The target was cytochrome c oxidase assembly factor 6 homolog.

Target sequence: MSAPNSKQRQACWGARDELWKCLDLNQDNATTCEKYRKEFEASCPAQWVKYFNKRRDFLKYKEKIEKDGFEPAKEAPKL

Starting antibody Fv, with heavy and light chains each numbered sequentially: VH: QITLKESGPTLVKPTQTLTLTCTFSGFSVSARGFAASWIRQPPGKALEWLASISSRDLKVYNPSLKSRLTVTKDTSKNQVVLTMTNMDPVDTATYYCARRYNGRFDYWGQGTLVTVSS VL: DIQMTQSPSSLSTSVGDRVTITCRASQDIGNHLAWYQQKPGKAPKLLIYDASKLQSGVASRFSGSGSGTDFTFTISSLQPEDVATYFCQQLLDSEVTFGQGTKLEIK

A model of the two together, with the target as the first chain:
């Protein structure tokens, strides 16, 4: 799987940033942010979509541990 | 019961920096999904959004005012703080803080009138 | 940015009348719209979100409809306590924009 070119990378990362901004401000609500998710999925190659979704899940898990404390029976999502 | 209260000076001279504090009760500014905004309303005029901040410290500013605005959180005091530099008489308004939930503002502070005059 | 335009700017009508206020977005915002009531000297109060959903604790005489760019707010039977300014807000962008407001009065 080849890496995106510079123009494609800028579009993909920009769309990711707009999606993550929406999610941060709107309690991760998928319906509220559906426009941005569609733009993100259209702008990024499928492998990058999977990668960034896993990274988002990891950041959410990290925030949960920092604010609610560690739950020993659970494992952090892998990147 | 969630309440928000704005505090800060009510009179500011032109060129001075305004600092306003929004104190949350009944809800933590460090809670997951926390988001809040500052919104102002000049007397008799429309509401104007200034800035938003999230639990992950994401900050978004009104582009026309971005160079003059800073929004921060003070989790130890359960507060959101707005700083606006180089105040001018046109900035005279009631300043509100409000909790943002799924794009809408479900809780508002009472507002504080800030007058900018010589 | 997304501009919101309300119509009319002011409205004077009688108790018991049906009131209709409109809001137009400069681009398609789906159903991502809220309506607020603001009484003089008070903070705004959320009435309607997602174009048509009634906020908890809000009287059933208030309703909203529309999608895309054209939205309508309705009071089915005007009550004396409904004298206020009403305005819309788009919920789509992180850069929040409001309509300019509609001042509602009783004849």

All structures and binding effects described here were computed, not measured.

## Step 1: heavy 58, light 94

Mutating heavy leucine 58 to glutamate and light serine 94 to leucine was predicted to be highly favorable for binding, and this became the running best. The serine had only grazed target Lys21, Leu25 and Tyr36. Light Leu94 packed against target Lys21, Cys22 and Tyr36, with a backbone hydrogen bond to Tyr36. Heavy Glu58 kept the contact with target Lys21 but put its negative charge beside target Asp24. Better hydrophobic packing plausibly outweighed that repulsion, though neither mutation was tested alone.

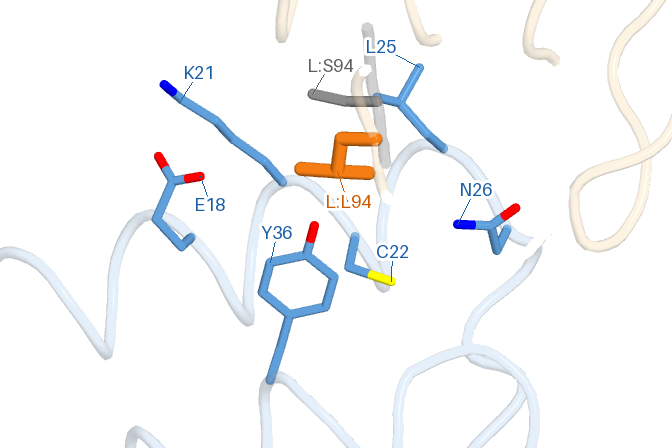
Light serine 94 (gray) to leucine (orange), with target residues including Lys21, Cys22 and Tyr36 in blue. Only one of the repeated predictions is pictured each time, with dashes for its possible hydrogen bonds; the text follows the consensus of the predictions, so the two can differ.

## Step 2: heavy 52 and 103

With heavy serine 52 and heavy glycine 103 both mutated to tyrosine, the predicted hold on the target was far weaker. Heavy Ser52 had rested against target Leu25, and heavy Gly103 had made a backbone hydrogen bond to target Asn26. The variant could not be placed reliably, so crowding by the rings was only a guess.

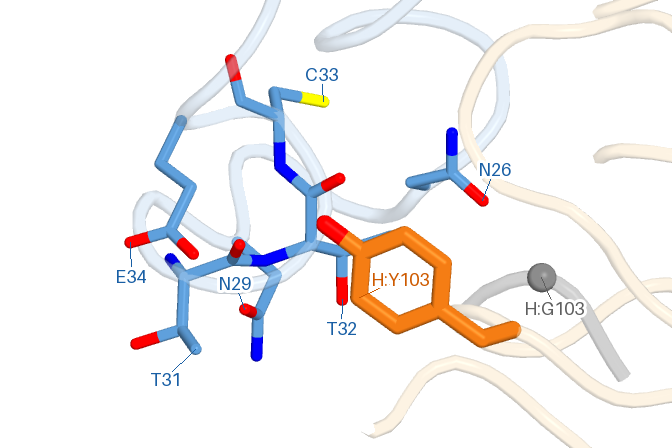
Heavy glycine 103 to tyrosine, overlaid on the earlier pose, with target Asn26, Asn29 and Thr32.

## Step 3: heavy 54 and 101

Heavy serine 54 to arginine plus heavy tyrosine 101 to alanine pushed predicted binding sharply downward. The serine had sat against target Asp24 and Leu25, the tyrosine against target Gln27. No trustworthy pose emerged, but the pair may have overfilled one site while emptying the other.

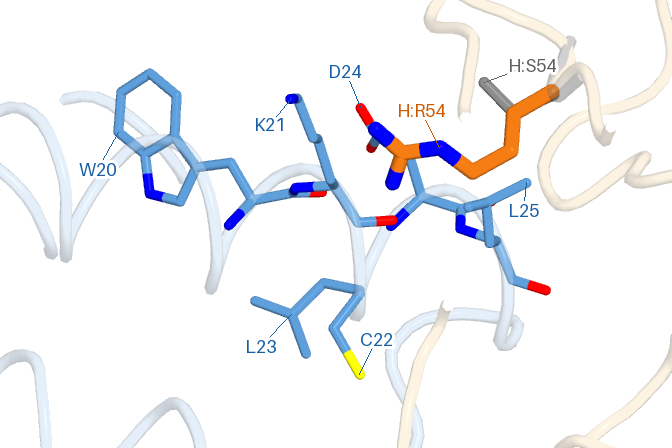
Heavy serine 54 to arginine, overlaid on the earlier pose, with target Lys21, Asp24 and Leu25.

## Step 4: heavy 52, light 94

The binder bearing heavy serine 52 to phenylalanine and light leucine 94 to phenylalanine fell far short of the running best in the predictions. The old side chains had met helical residues of the target: Leu25 for the serine, and Lys21, Cys22 and Tyr36 for the leucine. The rings may have been too bulky, although there was no dependable pose to check.

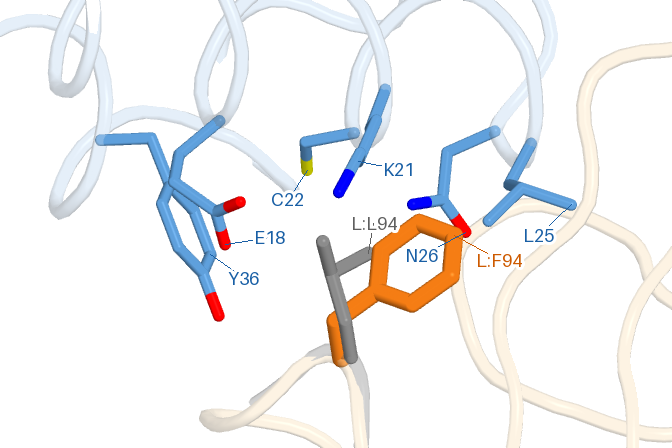
Light leucine 94 to phenylalanine, overlaid on the earlier pose, with target Lys21, Cys22 and Tyr36.

## Step 5: heavy 30 and 103

Heavy serine 30 to leucine, with heavy glycine 103 to tyrosine, greatly weakened modelled binding. Their respective backbone hydrogen bonds to target Lys67 and Asn26 survived, and the tyrosine added packing against target Cys22, Asn26 and Thr32. However, light His32 lost its hydrogen bond to target Glu34. Both variants with heavy Tyr103 had fared badly, suggesting a cost to accommodating the ring without isolating it.

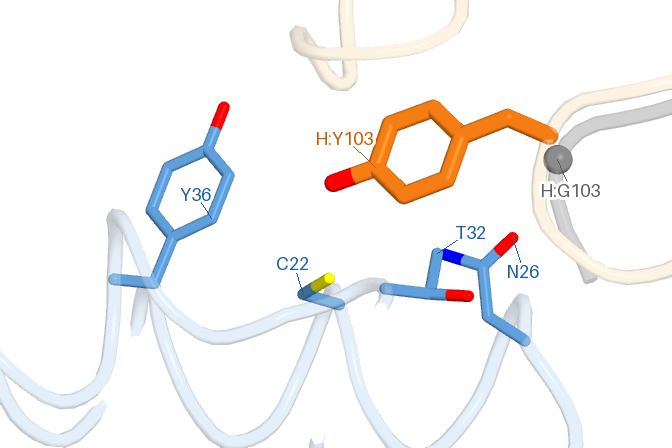
Heavy glycine 103 to tyrosine, with target Cys22, Asn26, Thr32 and Tyr36.

## Step 6: heavy 101, light 91

The variant with heavy tyrosine 101 to leucine and light leucine 91 to aspartate was predicted to bind about as tightly as the running best, and was not kept. Heavy Leu101 still packed against target Gln27, so a ring seemed dispensable there. Light Asp91 gave up a marginal contact with target Thr32, which light His32 now met. Heavy Asn102 gained a hydrogen bond to target Asn29, while heavy Ser52 left target Leu25.

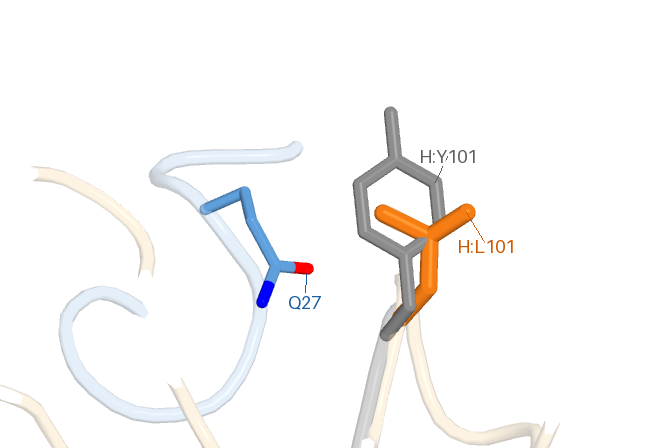
Heavy tyrosine 101 to leucine, with target Gln27.

## Step 7: heavy 55 and 58

Heavy serine 55 to tyrosine with heavy glutamate 58 to serine was favorable for computed binding, and both were carried forward. Heavy Ser58 replaced the like-charge approach to target Asp24 with a hydrogen bond, the likeliest source of the gain, since heavy Tyr55 only brushed target Asp24 and Glu63. Heavy Arg32 gained a hydrogen bond to the backbone of target Lys60, losing its packing with target Glu63 and its salt bridge to target Asp68.

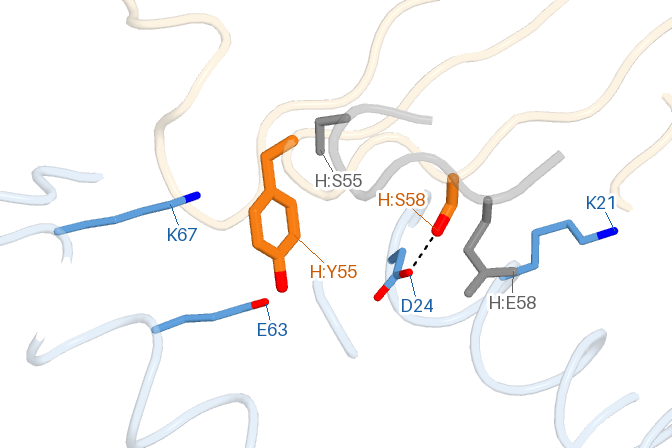
Heavy glutamate 58 to serine and heavy serine 55 to tyrosine, with target Lys21, Asp24, Glu63 and Lys67.

## Step 8: heavy 31, light 32

In the variant with heavy alanine 31 to leucine and light histidine 32 to lysine, the expected hold was much weaker. Heavy position 31 made no consistent contact before or after. Light His32 had leaned on target Thr31, whereas the lysine found no lasting partner. The binder also adopted a different pose, so the loss was hard to assign to one contact.

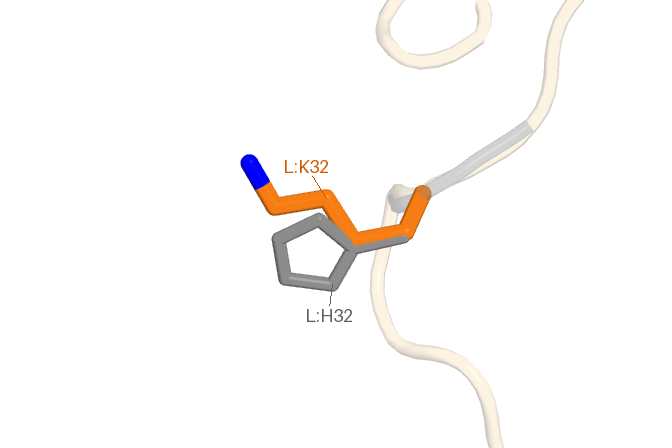
Light histidine 32 to lysine, with the old binder overlaid on the new pose and no target residue near enough to draw.

## Step 9: heavy 101, light 92

Heavy tyrosine 101 to phenylalanine and light leucine 92 to aspartate drove predicted binding steeply downward. The tyrosine had lain against target Gln27 and the leucine against target Lys35. Aspartate might seem a natural partner for lysine, but it offers little surface to lysine's hydrocarbon stem. Without a reliable pose, that explanation remained conjecture.

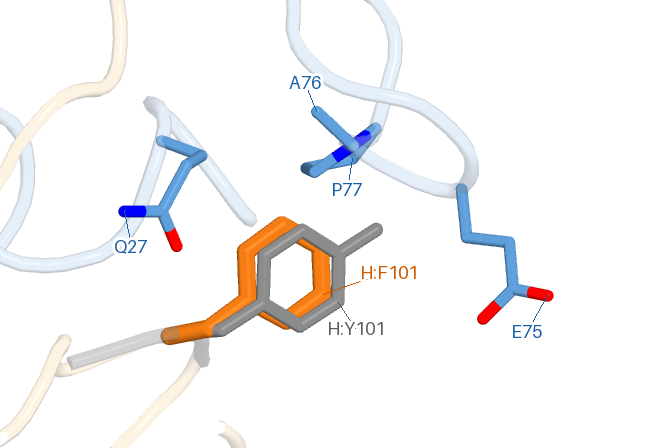
Heavy tyrosine 101 to phenylalanine, overlaid on the earlier pose, with target Gln27, Glu75, Ala76 and Pro77.

## Step 10: heavy 56, light 91

The binder bearing heavy arginine 56 to tyrosine and light leucine 91 to serine outperformed the running best in the predictions and replaced it. Heavy Tyr56 exchanged salt bridges with target Asp24 and Glu63 for packing against target Asp24 and Lys60. Light Ser91, like the leucine, hardly reached target Thr32.

Heavy Arg32 traded its bond to the target Lys60 backbone for the salt bridge to target Asp68. Heavy Tyr55 settled onto target Glu63 and light Leu94 onto target Leu25, while heavy Ser52 and Ser58 left target Leu25 and Lys21, respectively. The benefit may have come from this wider rearrangement.

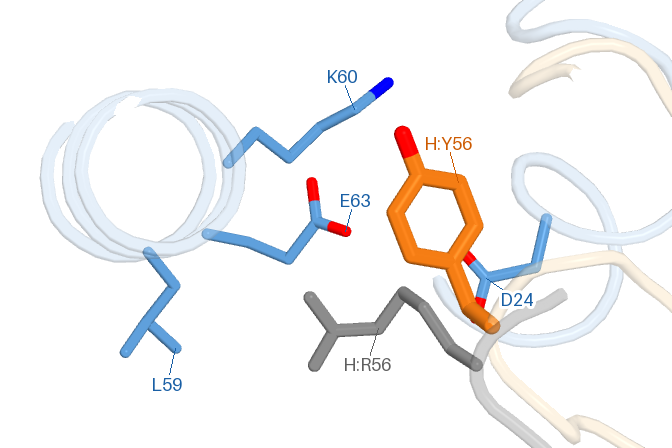
Heavy arginine 56 to tyrosine, with target Asp24, Leu59, Lys60 and Glu63.

## Step 11: heavy 55, light 94

Heavy tyrosine 55 to tryptophan, with light leucine 94 to isoleucine, weakened predicted binding. Tryptophan still covered target Glu63 but lacked the tyrosine's hydrogen bond to it. Isoleucine kept the leucine's contacts except target Leu25, perhaps because it branches nearer the backbone. Heavy Arg32 also left target Lys64 and Asp68 for a salt bridge with target Asp28.

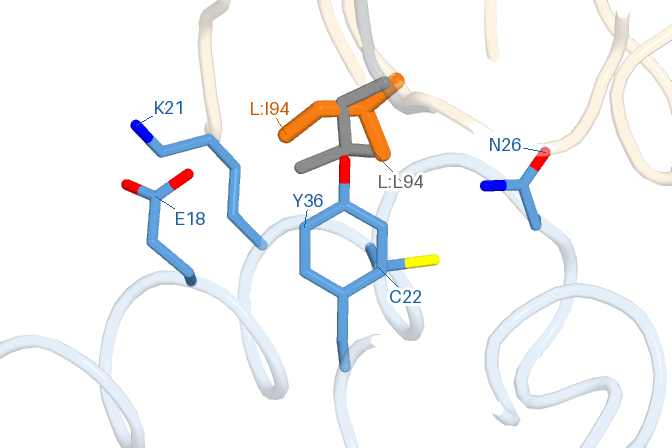
Light leucine 94 to isoleucine, with the old binder overlaid on the new pose, beside target Lys21, Cys22 and Tyr36.

## Step 12: heavy 56 and 58

The variant with heavy tyrosine 56 to arginine and heavy serine 58 to tyrosine was predicted to bind far less tightly than the running best. The arginine regained its salt bridge to target Asp24 but lay near the target's own Arg56, a probable repulsion. Heavy Tyr58 packed against target Lys21 and Asp24 without the serine's hydrogen bond. Heavy Tyr55 lost its hydrogen bond to target Glu63, and heavy Arg32 lost target Lys64 and Asp68. New contacts elsewhere apparently did not compensate.

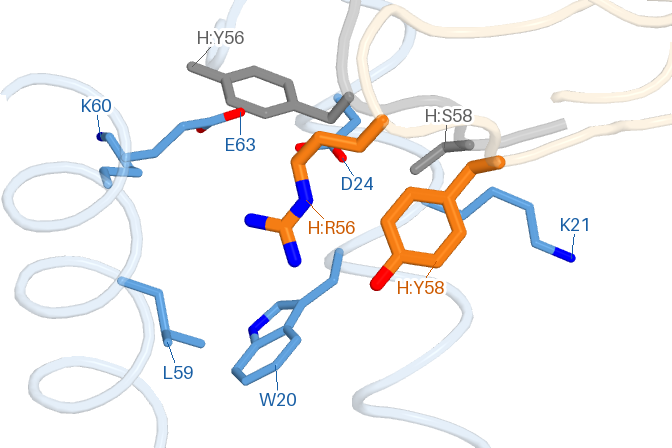
Heavy tyrosine 56 to arginine and heavy serine 58 to tyrosine, with target Lys21, Asp24, Lys60 and Glu63.

## Step 13: heavy 35, light 94

Heavy alanine 35 to valine with light leucine 94 to tyrosine was strongly unfavorable for modelled binding. Valine, like alanine, touched target Leu25, but heavy Ser54 no longer did. Light Tyr94 retained the leucine's packing partners and added a hydrogen bond to target Glu18, yet lost the backbone hydrogen bond to target Tyr36. The added bulk may have disturbed a close fit.

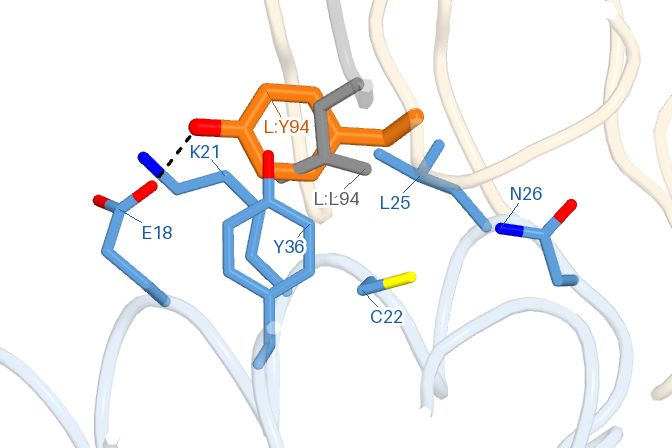
Light leucine 94 to tyrosine, with target Glu18, Lys21, Leu25 and Tyr36.

## Step 14: heavy 58 and 101

With heavy serine 58 and heavy tyrosine 101 both mutated to lysine, the computed hold was far weaker. Heavy Lys58 touched target Asp24 but neither kept the hydrogen bond nor formed a salt bridge, and heavy Lys101 stayed against target Gln27. Although other residues gained packing, partly burying two unpaired charges may have cost more.

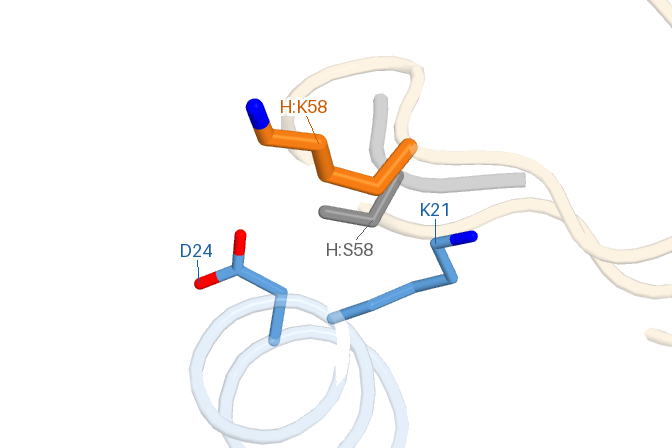
Heavy serine 58 to lysine, with target Lys21 and Asp24.

## Step 15: heavy 55 and 101

Heavy tyrosine 55 to tryptophan plus heavy tyrosine 101 to phenylalanine pushed predicted binding downward. Phenylalanine preserved the contact with target Gln27. As in step 11, tryptophan made no hydrogen bond to target Glu63, and heavy Arg32 lost target Lys64 and Asp68. Heavy Tyr56 also shifted from target Lys60 to Glu63. The repeated losses pointed to the tryptophan, though it was never tested alone.

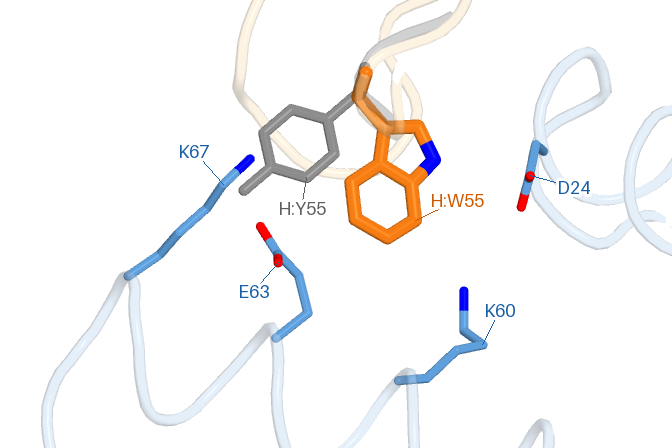
Heavy tyrosine 55 to tryptophan, with target Asp24, Lys60, Glu63 and Lys67.

## Step 16: heavy 32 and 59

The binder bearing heavy arginine 32 to tyrosine and heavy lysine 59 to serine was predicted to underperform the running best. The arginine had formed salt bridges with target Glu63 and Asp68 and lain against target Lys64. The tyrosine instead hydrogen-bonded to target Asp28 and Lys60. Heavy position 59 only skimmed target Lys21 either way, so the lost salt bridges seemed the likelier cause.

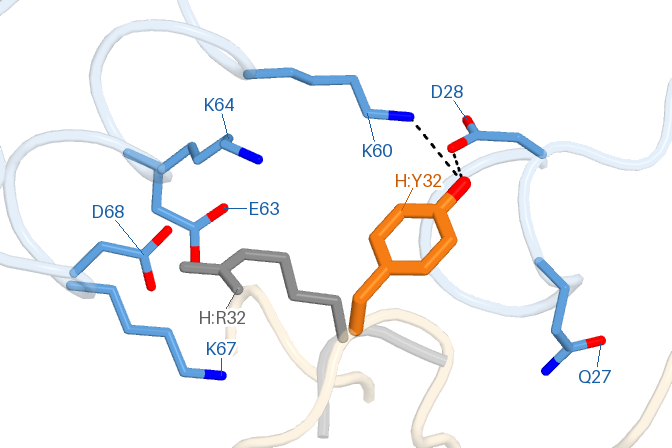
Heavy arginine 32 to tyrosine, with target Asp28, Lys60, Glu63, Lys64 and Asp68.

## The final design

The overall best came from step 10 and was predicted to bind far better than the start, with a confidently modelled interface. It differed from the start in carrying heavy Tyr55, Tyr56 and Ser58 and light Ser91 and Leu94.

Final sequence: VH: QITLKESGPTLVKPTQTLTLTCTFSGFSVSARGFAASWIRQPPGKALEWLASISYYDSKVYNPSLKSRLTVTKDTSKNQVVLTMTNMDPVDTATYYCARRYNGRFDYWGQGTLVTVSS VL: DIQMTQSPSSLSTSVGDRVTITCRASQDIGNHLAWYQQKPGKAPKLLIYDASKLQSGVASRFSGSGSGTDFTFTISSLQPEDVATYFCQQSLDLEVTFGQGTKLEIK

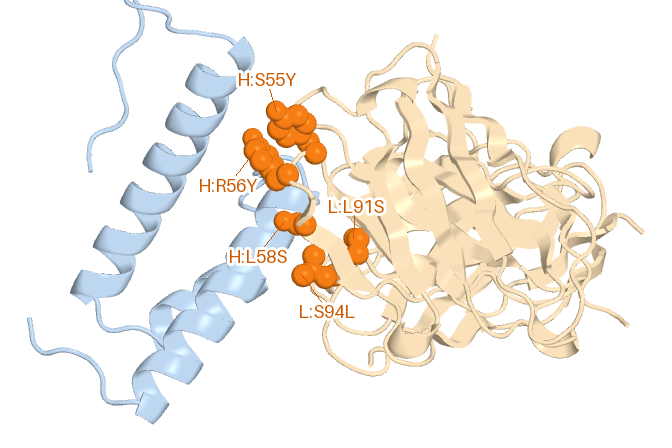
The final complex, with the target pale blue, the binder pale orange and side chains differing from the start as orange spheres.

The predictions favored leucine at light 94, fitted against target Lys21, Cys22, Leu25 and Tyr36 with its backbone hydrogen bond intact. In CDR-H2 they favored neutral, hydroxyl-bearing side chains: heavy Ser58 bonding to target Asp24, heavy Tyr55 bonding to target Glu63, and heavy Tyr56 lying against target Asp24 and Lys60. Positive charge appeared useful at heavy Arg32, facing target Glu63 and Asp68.

The favored design also held the target's Asn26 and Gln27 loop through backbone hydrogen bonds from heavy Gly33, Arg100, Asn102 and Gly103. Heavy Tyr101 covered target Gln27, where leucine also seemed acceptable, and light Leu92 and Asp93 met target Lys35 with packing and a salt bridge.

The predictions disfavored variants that enlarged the small residues at heavy 35, 52, 54 or 103, put a ring at light 94 or tryptophan at heavy 55, or replaced heavy Ser58 with lysine or tyrosine. Because every step paired two mutations, these single-position preferences remained inferences.